Side-chain swaps in a minibinder against a Hyphopichia burtonii cell wall protein

A tyrosine on one of the target's strands marked the binding site, alongside other nonpolar strand residues and polar loops. The target was a cell wall protein from Hyphopichia burtonii NRRL Y-1933, and the binder was a helical design of 63 residues. All structures and binding outcomes here came from computation, and none was measured.

Target sequence: MKFSTLSILTFVAAAVADLKFDATVYAPDTTLDGVAIKKVDSHLFVFSVGGDEGVDLSLTFKDSALEDQDGTGVYVNSDTGEVGSVSGTQSPTEDFSYANDILLYQGKSEWKACPSGENKYSLVTGVDCDGSTDIYLVMSNQQEV

Starting binder sequence: QNNNKPELSEDEAEDFVVKLEVMKREGASKEELMQTMEDYIRQASQKYNISDSIIERFKAVLQ

Each variant was built on, and compared with, the best design so far, called the current lead. At first this was the starting binder, which met the target mainly through its first helix.

Relative to the current lead, V18F+R25F was predicted to bind far worse. The binder's Val18 had packed against target Tyr26, Ile102 and Tyr136, while its Arg25 had lain on Tyr26 and formed a salt bridge with target Asp33. The variant could not be placed reliably. Crowding at position 18, loss of the charge pair, or both may have been responsible.

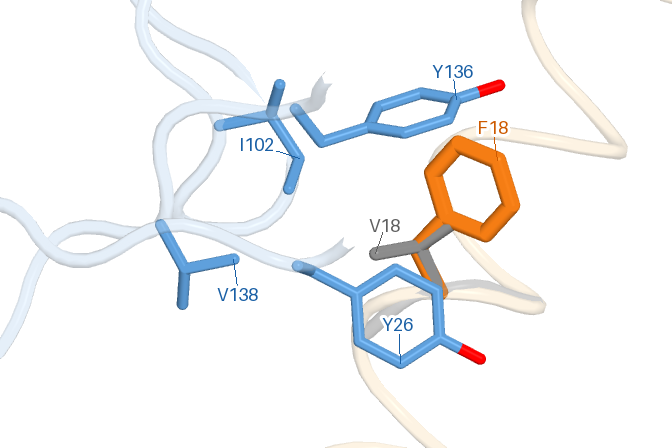
V18F, laid onto the earlier pose, is shown with target Tyr26, Ile102, Tyr136 and Val138 (old side chain gray, new one orange, target residues blue). Dashes in these pictures mark polar contacts in a single prediction; a bond that most other predictions lack is treated as absent in the text.

Predicted binding by V22Y+Y40Q trailed that of the current lead. Binder Val22 had rested on target Tyr26 and Val138, and Tyr40, on the binder's second helix, had grazed target Asn100. No dependable pose emerged. A tyrosine may have been too large for the valine's place, although the two swaps were not separated.

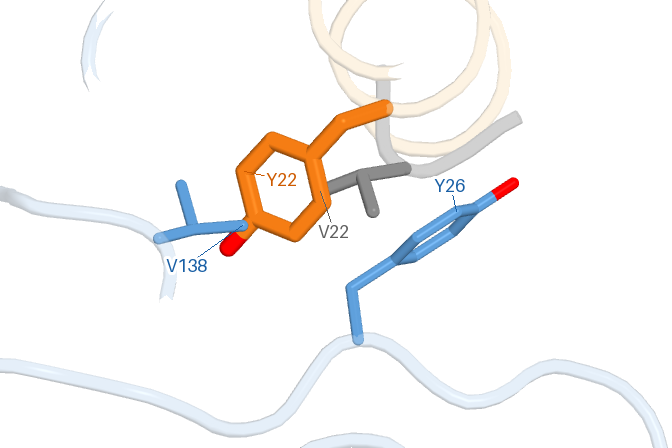
V22Y is shown with target Tyr26 and Val138.

The modelled effect of Q43E on target engagement was negligible, and the lead was retained. Neither glutamine nor glutamate at this second-helix position made steady contact with the target, which probably explained why the added charge was tolerated.

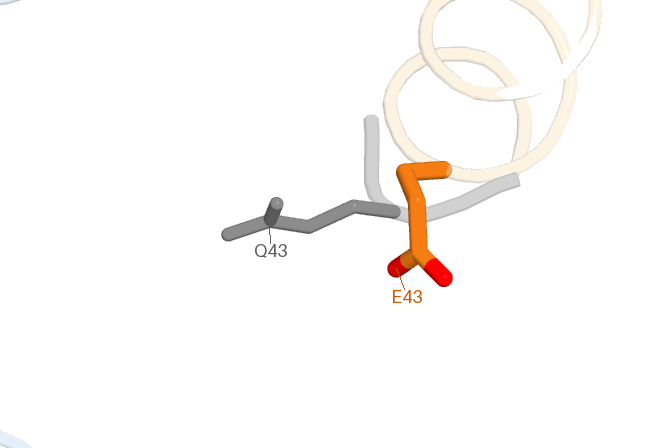
Q43E is shown, with no target residue near enough to be drawn.

Benchmarked against the current lead, F16N ranked far lower in predicted binding. The binder's Phe16 had packed against target Asn100, and with asparagine there the complex became uncertain. The smaller, polar side chain may have given up that packing or supported the helix less well.

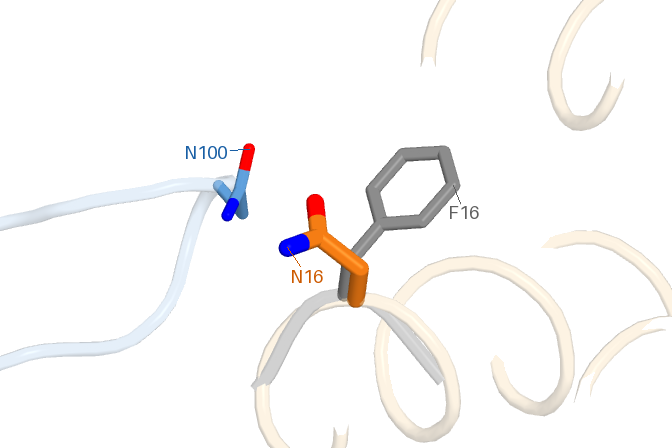
F16N is shown with target Asn100.

Under E21D+Y40E, predicted affinity went down. Binder Glu21 had leaned on target Tyr26, and binder Tyr40 had only brushed Asn100. One swap shortened an acid and the other replaced a ring with a negative charge, but without a trustworthy pose the contacts could not assign the loss to either.

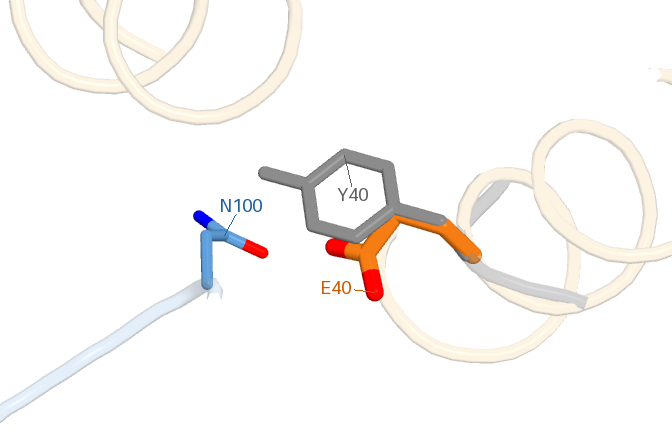
Y40E, laid onto the earlier pose, is shown with target Asn100.

R25W was expected to leave the binder far less able to bind, and its position on the target was unresolved. Tryptophan offered a broad surface for target Tyr26 but no positive charge for Asp33, suggesting that bulk could not stand in for arginine's combination of packing and charge pairing.

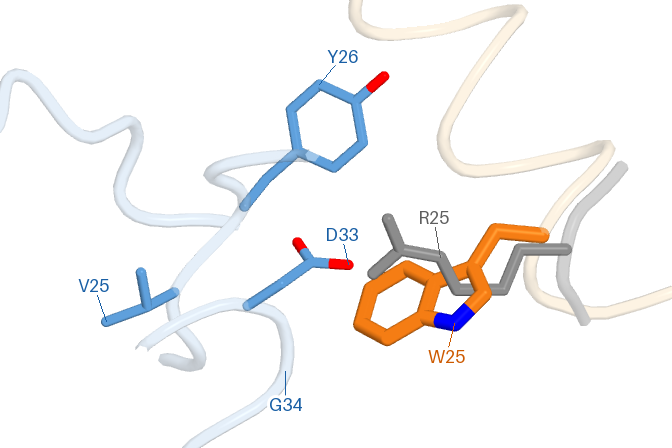
R25W is shown with target Val25, Tyr26, Asp33 and Gly34.

Compared with the current lead, K19Y was predicted to bind worse. The binder's Lys19 had packed on target Asn100, next to the acidic Asp101. The variant had no well-defined pose, but a rigid, neutral ring plausibly suited this polar loop less than a flexible, positive chain did.

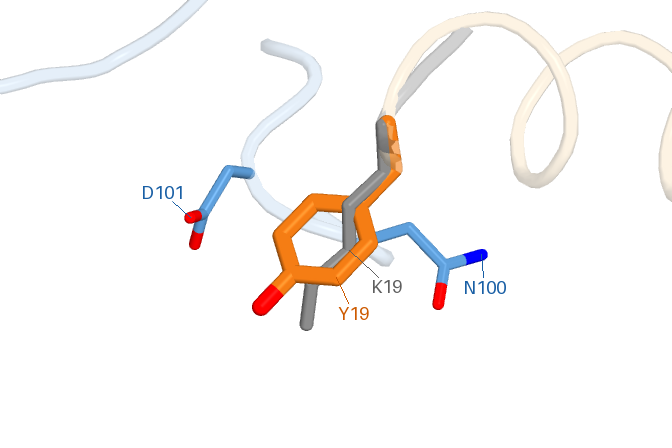
K19Y is shown with target Asn100 and Asp101.

Computed binding by E12P+V18A fell far short of the current lead's. Binder Glu12 had made only glancing contact with target Asn100, whereas Val18 had sat among Tyr26, Ile102 and Tyr136. Alanine may have underfilled that space, and proline may have disturbed the helix. The model found no reliable arrangement that could distinguish these causes.

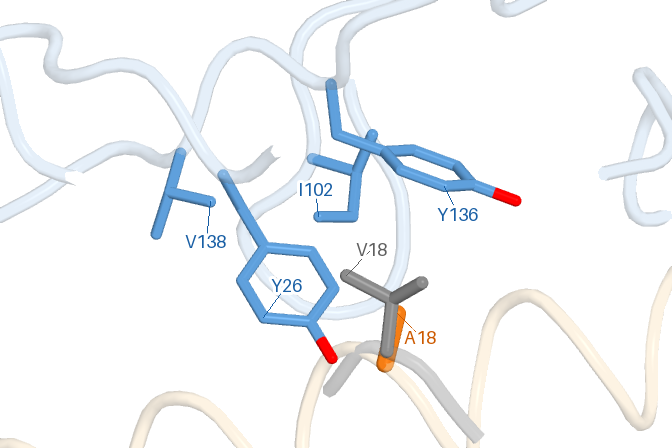
V18A is shown with target Tyr26, Ile102, Tyr136 and Val138.

With V18T+E21R, modelled engagement was greatly reduced, and the binder's placement was again uncertain. Threonine kept valine's shape but brought a hydroxyl to a largely nonpolar patch, while arginine lengthened the side chain beside target Tyr26 and reversed its charge. Either could have been costly.

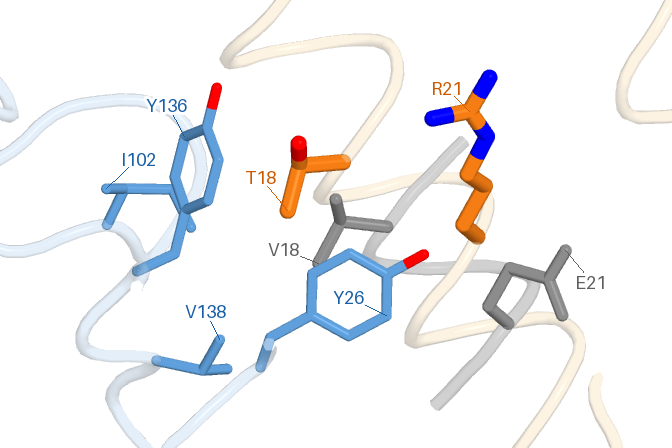
V18T+E21R is shown with target Tyr26, Ile102, Tyr136 and Val138.

F16M+K19S ranked below the current lead in predicted binding. Both original side chains had packed on target Asn100, and the variant gave no convincing complex. Losing a ring and shortening the lysine may together have left that loop less well covered.

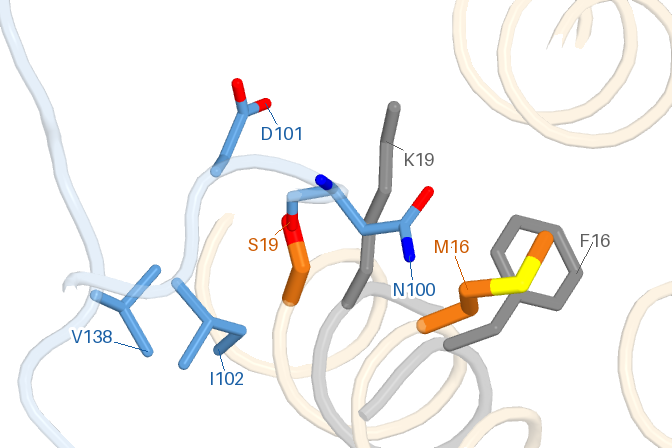
F16M+K19S is shown with target Asn100, Asp101, Ile102 and Val138.

Under R25N, predicted affinity declined, and no secure pose was obtained. Short, neutral asparagine could not reproduce the salt bridge to target Asp33 and probably offered Tyr26 less surface. Like tryptophan, it pointed to a need for a long, positive side chain here.

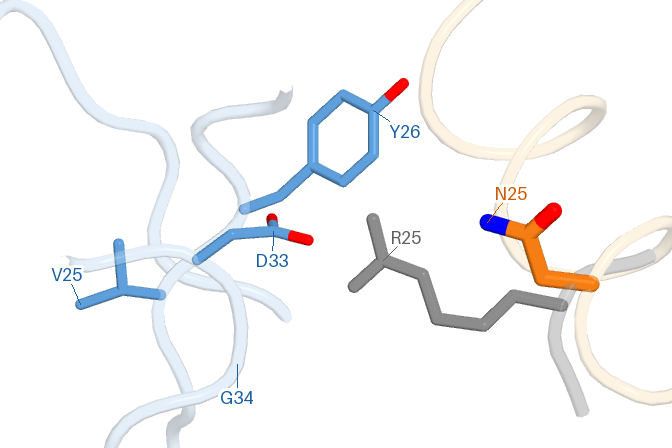
R25N is shown with target Val25, Tyr26, Asp33 and Gly34.

E12M+D15I was expected to leave the binder far better able to bind, and it became the current lead. Binder Asp15 had only skimmed target Asn100, Ile102, Leu104, Ser109 and Tyr136. In a shifted pose, Ile15 packed on Ala99 and Ile102, while Met12 lost glutamate's faint contact with Asn100 and made no steady one of its own. Replacing a charge with a branched hydrocarbon beside nonpolar strand residues was the likeliest source of the gain, though neither swap was tested alone.

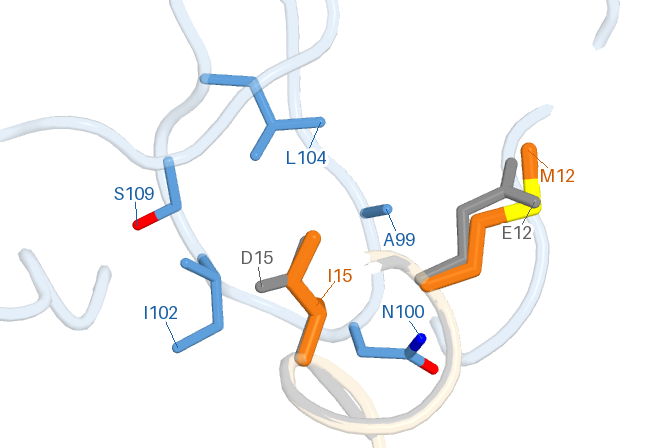
E12M+D15I is shown with target Ala99, Asn100, Ile102, Leu104 and Ser109, with the old binder laid onto the new pose.

Relative to this lead, I15H+R25N was predicted to bind far worse. The pose moved, and binder His15 packed on target Ile102 and Leu104 instead of Ala99 and Ile102. Binder Asn25 had no salt bridge to Asp33 and scarcely reached Tyr26. R25N had been unfavorable alone in the starting binder, so the cost of the more polar histidine remained unclear.

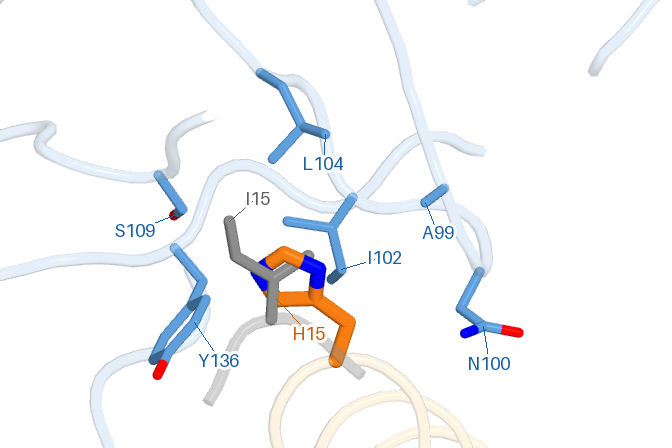
I15H is shown with target Ala99, Asn100, Ile102, Leu104, Ser109 and Tyr136.

Predicted binding by E21D surpassed that of the current lead, and the swap was carried forward. Binder Asp21 kept glutamate's packing on target Tyr26 and added a hydrogen bond to it, although binder Glu14 lost a hydrogen bond to target Tyr136. The shorter acid apparently placed its carboxylate more suitably. The earlier decline with E21D+Y40E may therefore have reflected Y40E, or the different binder in which that pair was tried.

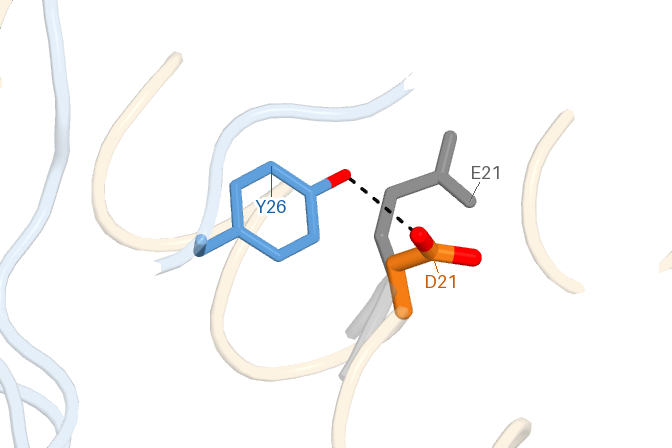
E21D is shown with target Tyr26.

Modelled engagement with E26Q+Q43E was comparable to that of the current lead, and neither swap was kept. Binder position 26 had no steady target contact before or after, and binder Glu43 came only fleetingly against target Ile8 and Phe11. Both positions appeared peripheral.

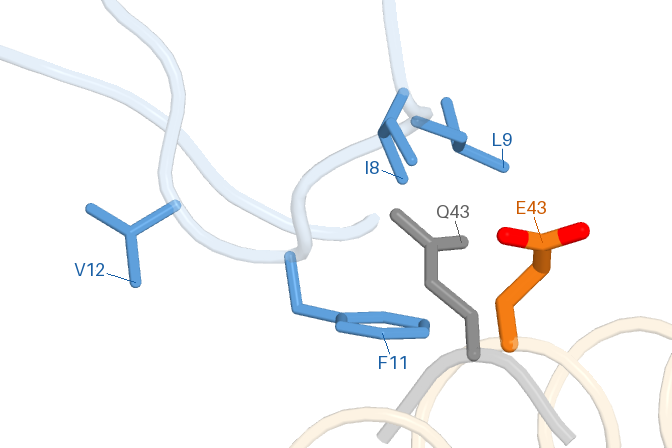
Q43E is shown with target Ile8, Leu9, Phe11 and Val12.

Benchmarked against the current lead, D21T+R25K ranked far lower in predicted binding. Binder Thr21 still packed on target Tyr26 but lacked the hydrogen bond, and Lys25 kept the salt bridge to Asp33 but no longer packed on Tyr26. New packing between binder Ile15 and target Asn100 did not compensate. Both swaps reduced contact with the same tyrosine, suggesting that the charge pair alone was insufficient.

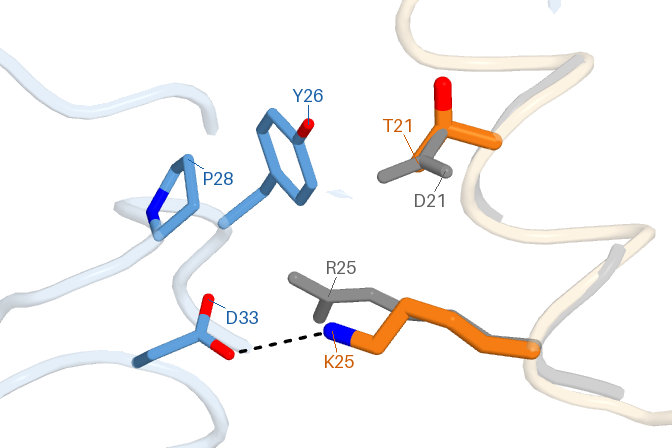
D21T+R25K is shown with target Tyr26, Pro28 and Asp33.

The best design overall carried E12M+D15I+E21D. It was predicted to bind far better than the starting binder, and its interface was modelled with confidence.

Final binder sequence: QNNNKPELSEDMAEIFVVKLDVMKREGASKEELMQTMEDYIRQASQKYNISDSIIERFKAVLQ

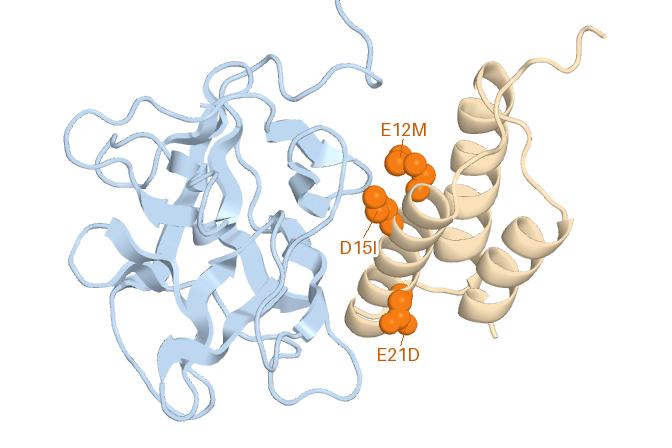
The final complex is shown with the target in pale blue, the binder in pale orange and the side chains that differ from the start as orange spheres.

Taken together, the predictions favored a helix that surrounded target Tyr26 and covered the neighboring nonpolar strands. At binder position 21 they favored aspartate, which hydrogen-bonded to Tyr26, and at 25 arginine, which both packed on that ring and paired with Asp33. Compact, branched hydrophobic residues suited the strand surface: Val18 against Tyr26, Ile102 and Tyr136, Val22 against Tyr26 and Val138, and Ile15 against Ile102 and, in the final model, Ser109. Along the target's polar loop, binder Lys19 and Tyr40 packed on Asn100, and the lysine also formed a salt bridge with Asp101. Phe16 appeared worth keeping, although it was not among the final model's main contacts.

The predictions argued against tryptophan or asparagine at binder position 25, asparagine at 16 and tyrosine at 19. On the weaker evidence of paired swaps, they also disfavored an acid at 15, a larger, smaller or more polar residue at 18, a bulky ring at 22, and replacing Tyr40 with glutamine or glutamate. Exchanging glutamate and glutamine at binder positions 26 and 43 made little predicted difference.